The starting design was a helical minibinder that lay against a largely hydrophobic face of AseR, an HTH-type transcriptional repressor from Paenibacillaceae.

Target sequence: METTDMIQMMVLADLFKLLGDKTRLTIMALLQVQSLCVRDLVEILQASQPSVSQHLAKLKGQGLVKEERRGAWVFYSLNNEAAPVMKIILEHLPDVKPLVEKQQRVTLSS

Starting binder: GMTEEEEELAIAFIEFLAELIESGFKELIRKLMQDPTFARLLRKFEENGFKPFYREKFRELKREVEQ

A model of the two together, with the target as the first chain:
Amino acid sequence: METTDMIQMMVLADLFKLLGDKTRLTIMALLQVQSLCVRDLVEILQASQPSVSQHLAKLKGQGLVKEERRGAWVFYSLNNEAAPVMKIILEHLPDVKPLVEKQQRVTLSS
Amino acid sequence: GMTEEEEELAIAFIEFLAELIESGFKELIRKLMQDPTFARLLRKFEENGFKPFYREKFRELKREVEQ
């Protein structure tokens, strides 16, 4: 077995362990719609902010998401350079666009 | 046979597929299982894997996907 093949298997195994979590898969589906801040994710997921922040840190650490500061806010988005298997996963995640659109309206109305 | 790294990857993949079933992603499961690289890995694991619990878990997963 080539050293490159071993490294690729280790990276893929870590990827599957990371994405074997319903919350992290749901975050990926939401970010496929548009970039979102932590507050949006907390409200859509109905989870605690520390939990959401921890999930985002794990996703960022594996290069699946990136963050960008926009004024006082930090936004997260998908990283475009994901492994080829991520394209298959992302193409078949459920369409959560209505949840994102509902959250954007609620955020402005309160 | 099968290396420990290959078995660990197969196990991680099987656990991931099991999560997808629980979450209702059968079409994604089918697409991933049809990928030539992962199909070969899973066949190798089924034939040569050292951890019987995960081989049985994979057999159960195949039955659920086939429905």

The binder's first helix ran along the target from M9 to G20, with binder F16 against target F16, L19 and I89. Binder F25, in the following loop, met target L25 and P94. The second helix covered target I88, I89 and H92, and the third placed F38 against target F16 and V85. All structures and binding outcomes here were computed, and none was measured.

Trial 1 made L9A+F13L+F25Y+K31A. L9 had rested on target M9, L12, A13 and F16, F13 on target F16, F25 on target L25 and P94, and K31 on target H92. The combination was expected to enhance affinity greatly and became the parent, the design on which further trials were built. A9 kept only target M9, L13 and A31 retained their partners, and Y25 added target L93. Binder A12 also reached target F16. Smaller side chains may have eased the fit, or tyrosine may have suited the loop, but the four effects could not be separated.

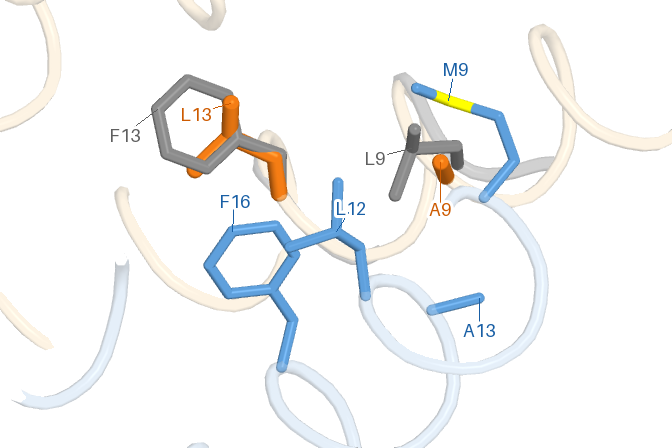
L9A+F13L beside target M9, L12, A13 and F16, with old side chains gray, new ones orange and target residues blue. Here and below, any dashes link polar atoms that lie close in one sampled model; the text goes by what most predictions agree on, which may be fewer bonds.

Trial 2, L13Y+A31R, replaced residues touching target F16 and H92, respectively. Predicted affinity fell sharply, and the parent stood. Y13 spread onto target L12 and A13, and R31 hydrogen-bonded to target H92, while binder F16 lost target G20. Burying a tyrosine hydroxyl among nonpolar groups may have cost more than the new contacts returned.

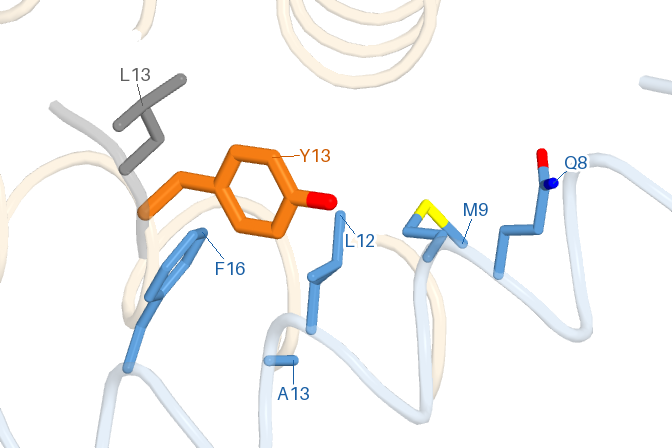
L13Y among target L12, A13 and F16.

In trial 3, S23M+F38L changed a serine that had grazed target K22 and a phenylalanine lying on target L12, F16 and V85. The pair was expected to enhance affinity and was carried forward as the new parent. M23 lay against target K22 and L25, while L38 kept target F16 and V85. Methionine plausibly extended the hydrophobic contact at the rim, though its share was not isolated.

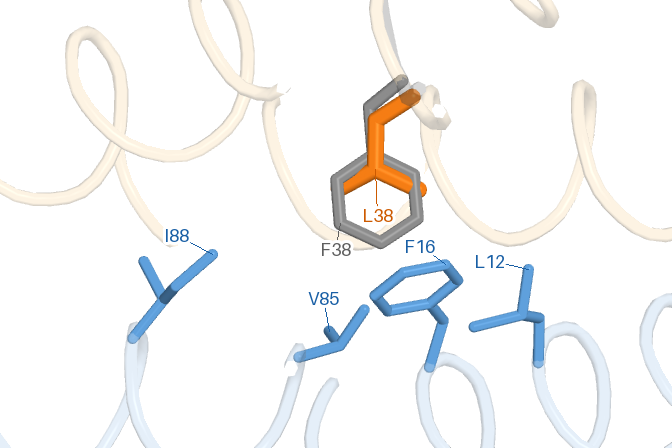
F38L near target L12, F16 and V85.

Trial 4 introduced E5R+L20M, where E5 had leaned on target M6 and M10 and L20 had just brushed target L25. Expected affinity was essentially unchanged, so the parent stayed. R5 kept both methionines, suggesting that chain length mattered more there than charge. M20 settled against target L25, but binder Y25 lost target L93.

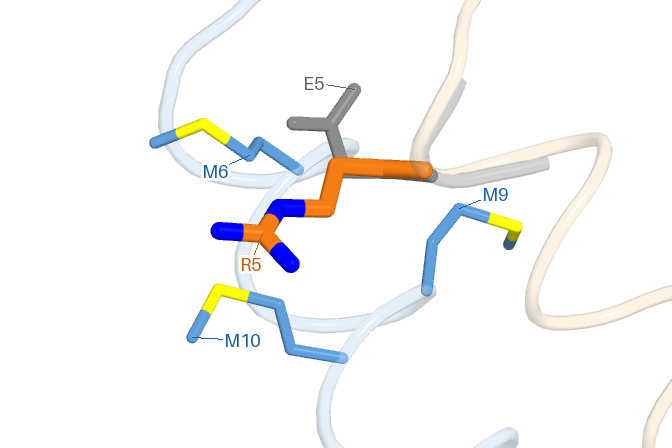
E5R beside target M6, M9 and M10.

Trial 5 combined E5Q+F16W+L38N+L41H. Besides E5 on the target's methionines, this altered F16, nestled among target F16, L19, G20, L25 and I89; L38, on target F16 and V85; and L41, on target M9. A large reduction in affinity was predicted, and the variant was dropped. It could not be placed reliably on the target. Enlarging the central ring while making two hydrophobic contacts polar was a plausible cause.

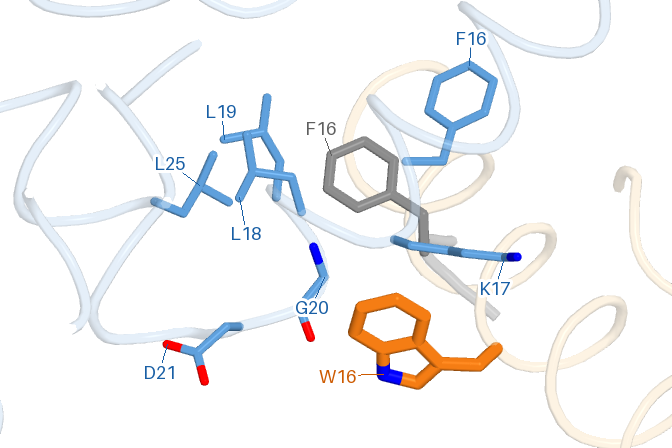
F16W laid onto the parent's pose, near target F16, L19, G20 and L25.

Trial 6, F16L+L32F, changed that same central phenylalanine and a leucine at the fringe of target V85, I88 and I89. It was expected to reduce affinity severely and was not kept. F32 engaged all three neighbors, but L16 held only target F16 and L19. Leucine was probably too short to span the site, and the ring at 32 apparently could not compensate.

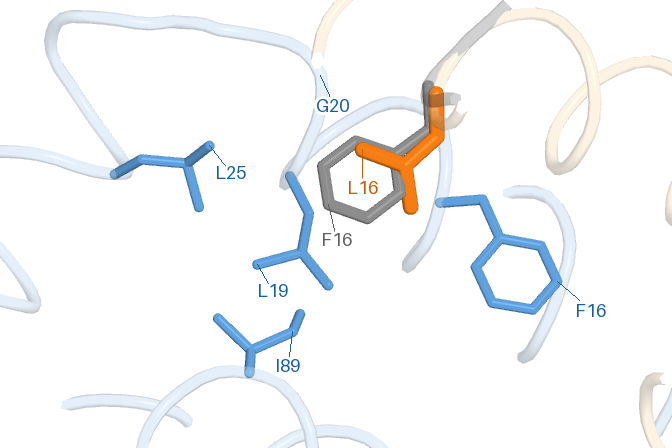
F16L among target F16, L19, G20, L25 and I89.

Trial 7 made E5R+L13V+E27D+A31G. E5 had touched target M6 and M10, L13 target F16, and A31 target H92, which E27 only skimmed. Modelled affinity dropped far below the parent's. R5 and G31 made only marginal contact, while V13 still met target F16. Since R5 had been tolerated earlier, suspicion fell on the other three, each of which favors a helix less than the residue it replaced.

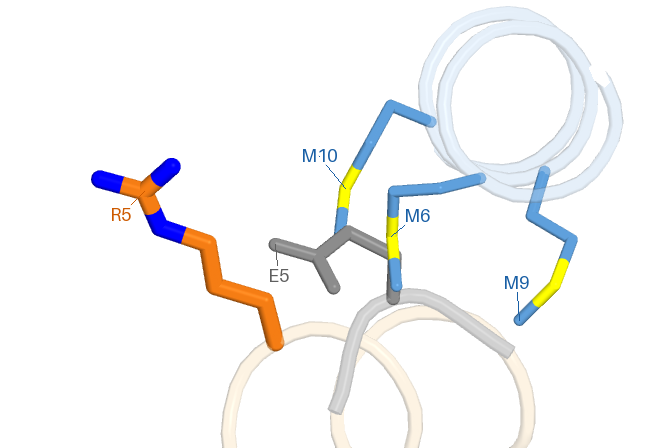
E5R near target M6, M9 and M10.

Trial 8 was A9I+A12N+L28Y+L38W. The alanines had faced target M9 and target A13 and K17, respectively; L28 had lain on target I88, I89 and H92, and L38 on target F16 and V85. The set was expected to reduce affinity greatly and was discarded. No dependable binding arrangement emerged. All four side chains grew, so crowding seemed likely.

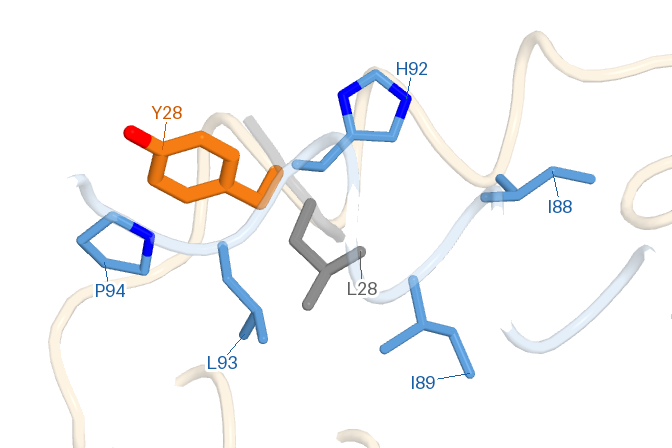
L28Y near target I88, I89, H92 and L93.

In trial 9, L20A+L28I altered the light touch of L20 on target L25 and the seat of L28 on target I88, I89 and H92. Affinity was predicted to decline, leaving the parent in place. A20 made no lasting contact, and I28 traded target I88 for L93. Isoleucine branches closer to the backbone and may have fitted less well, though trimming L20 could also have contributed.

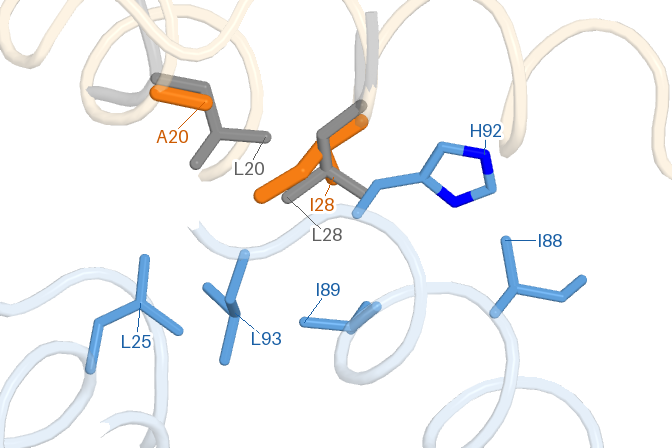
L28I+L20A beside target L25, I88, I89, H92 and L93.

Trial 10 made E8Q+A9L+L13F+M23N. E8 had formed a salt bridge with target K17, while A9 touched target M9, L13 target F16, and M23 target K22 and L25. Little change in affinity was expected, and the parent was retained. The salt bridge vanished and N23 lost target L25, but L9 regained target L12, A13 and F16, and F13 stayed on target F16. Unless gains and losses cancelled, the starting residues at 9 and 13 had been no great handicap.

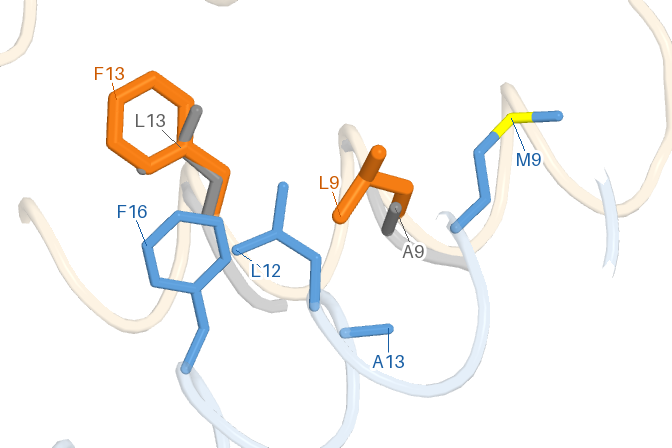
A9L+L13F against target M9, L12, A13 and F16.

Trial 11, E5D+E6K+E8N+L28I, changed three glutamates and L28. E5 had touched target M6 and M10, E6 target M9, E8 target K17, and L28 target I88, I89 and H92. These substitutions were expected to reduce affinity and were set aside. D5 kept only target M10, K6 moved to target M6, and N8 lost the salt bridge. I28 again missed target I88, and binder F16 lost target I89, hinting at looser central packing.

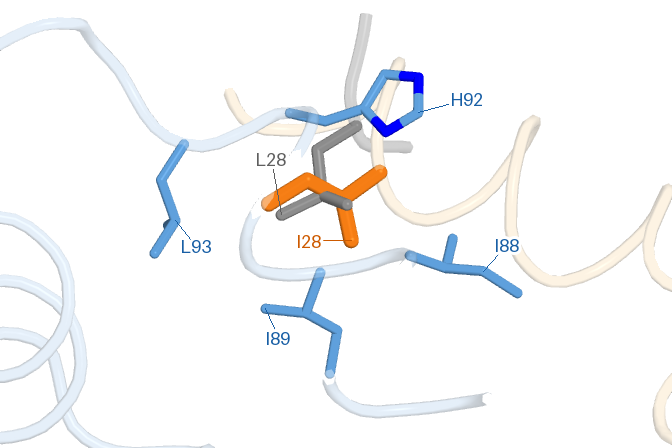
L28I beside target I88, I89, H92 and L93.

Trial 12 put E5D+E6L+E8D+L28K at the same four positions, with the same original partners. Here the predicted loss of affinity was large, and the parent remained. The binder shifted, the three new first-helix residues scarcely reached the target, and K28 left both target isoleucines for H92 and L93. A charged amine was probably ill suited to that nonpolar patch.

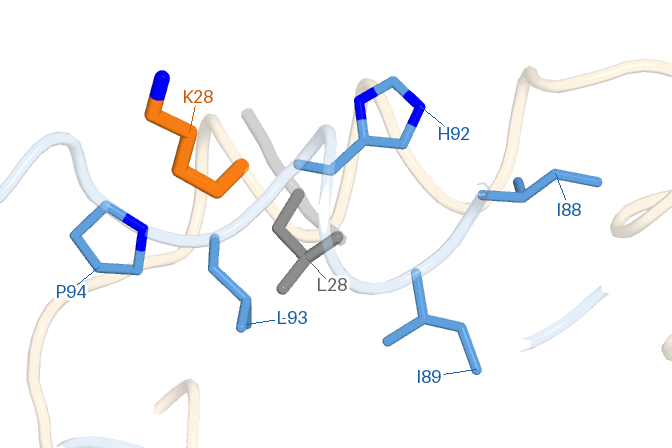
L28K near target I88, I89, H92 and L93.

Trial 13 introduced A9K+A12E+L28F+A31T. A9 had met target M9, A12 target A13 and K17, L28 target I88, I89 and H92, and A31 target H92. Much weaker affinity was expected, so none was adopted. The binder's placement was too uncertain to interpret. Charges on the first helix's contact face, or a rigid ring at 28, could have been responsible.

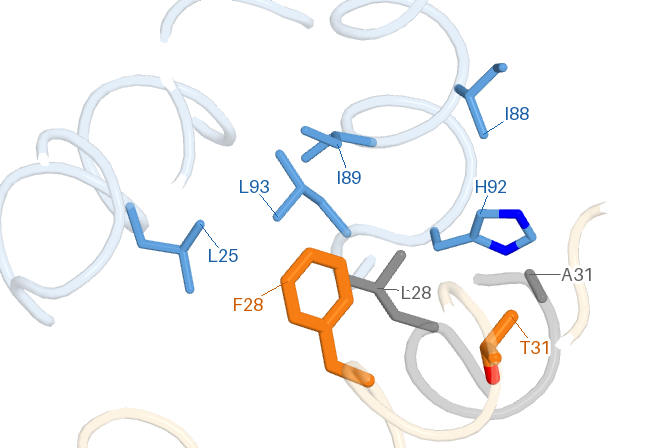
L28F+A31T near target L25, I88, I89 and H92.

Trial 14, E8Q+A9L+A31K+D35E, changed residues contacting target K17, M9, H92 and I88, in that order. Predicted affinity held roughly level, and the parent was kept. Q8 gave up the salt bridge, L9 broadened its contact as before, and K31 and E35 preserved their partners. With the starting residues at 9, 13 and 31 each restored in some trial without clear cost, Y25 became a likelier, though unproven, source of the first gain.

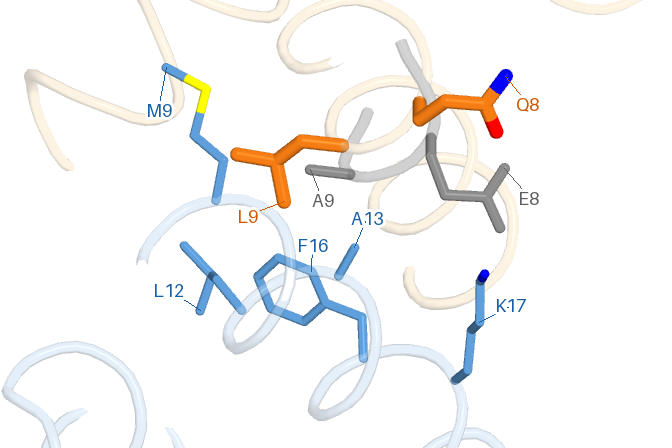
A9L+E8Q along target M9, L12, A13, F16 and K17.

In trial 15, A9V+A31F replaced the alanines on target M9 and H92. The pair was expected to reduce affinity markedly and was not carried forward. V9 touched the same residues as the tolerated leucine, and F31 added target I88 as binder D35 lost it. The contacts did not explain the drop, although valine's branching or the ring's bulk may have strained the fit.

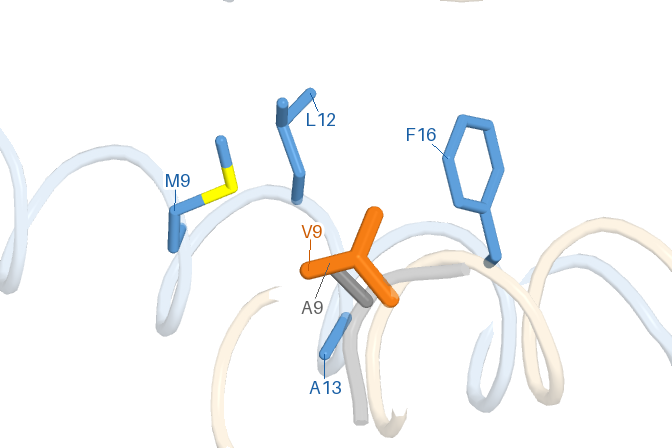
A9V against target M9, L12, A13 and F16.

Trial 16 made E5S+D35F, where E5 had lain on target M6 and M10 and D35 on target I88. No appreciable change in affinity was predicted, and the parent stood. S5 made only glancing contacts, whereas F35 covered target P84, V85 and I88. Either the effects offset each other or these edge positions mattered little.

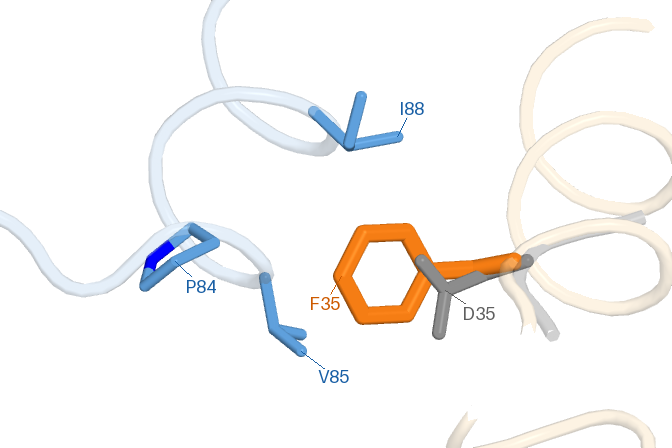
D35F beside target P84, V85 and I88.

Trial 17, A9G+A31M, again changed the alanines facing target M9 and H92. It was expected to reduce affinity and was not retained. G9 lost target M9, and M31 stayed on target H92 while binder D35 lost target I88. Glycine may have both loosened the helix and left a gap.

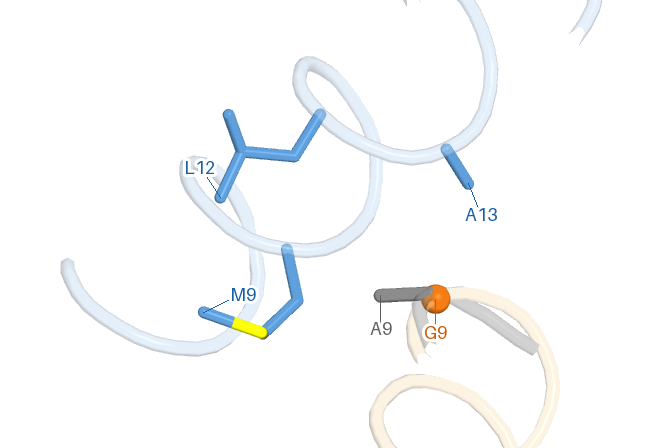
A9G near target M9, L12 and A13.

The best design overall came from trial 3 and carried L9A+F13L+S23M+F25Y+K31A+F38L. Its interface was modelled confidently, and its expected affinity was far above that of the start.

Final binder: GMTEEEEEAAIALIEFLAELIEMGYKELIRALMQDPTLARLLRKFEENGFKPFYREKFRELKREVEQ

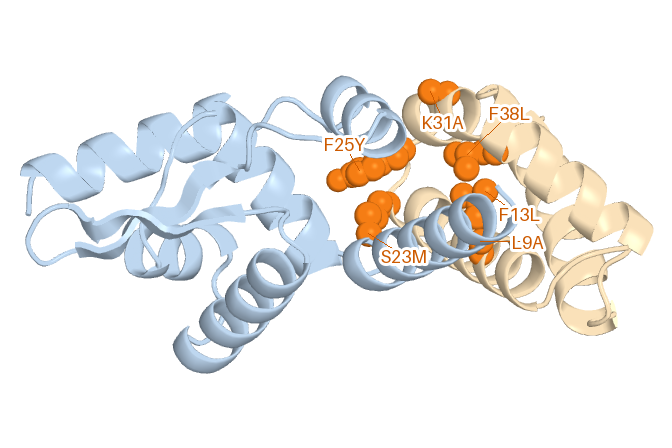
The whole final complex, with the target pale blue, the binder pale orange and side chains differing from the start as orange spheres.

The predictions favored well-fitted hydrophobic side chains over sheer extent of contact. Binder F16, spanning target F16, L19, L25 and I89, and binder L28, on target I88, I89 and H92, appeared to carry the interface. Every variant replacing either was predicted to bind more weakly, although always with other substitutions present. Around them, the predictions favored Y25 against target L25, L93 and P94, leucine or phenylalanine at 13 on target F16, and nonpolar residues at 38 and 41 facing target V85 and M9. Alanine or leucine suited position 9, alanine position 12, and alanine or lysine position 31. Binder positions 5, 23 and 35 allowed some variety, and the salt bridge to target K17 seemed dispensable. The predictions argued against polar or charged groups on the hydrophobic face, extra bulk at 12, 16 or 28, and glycine or beta-branched replacements at helical contact positions.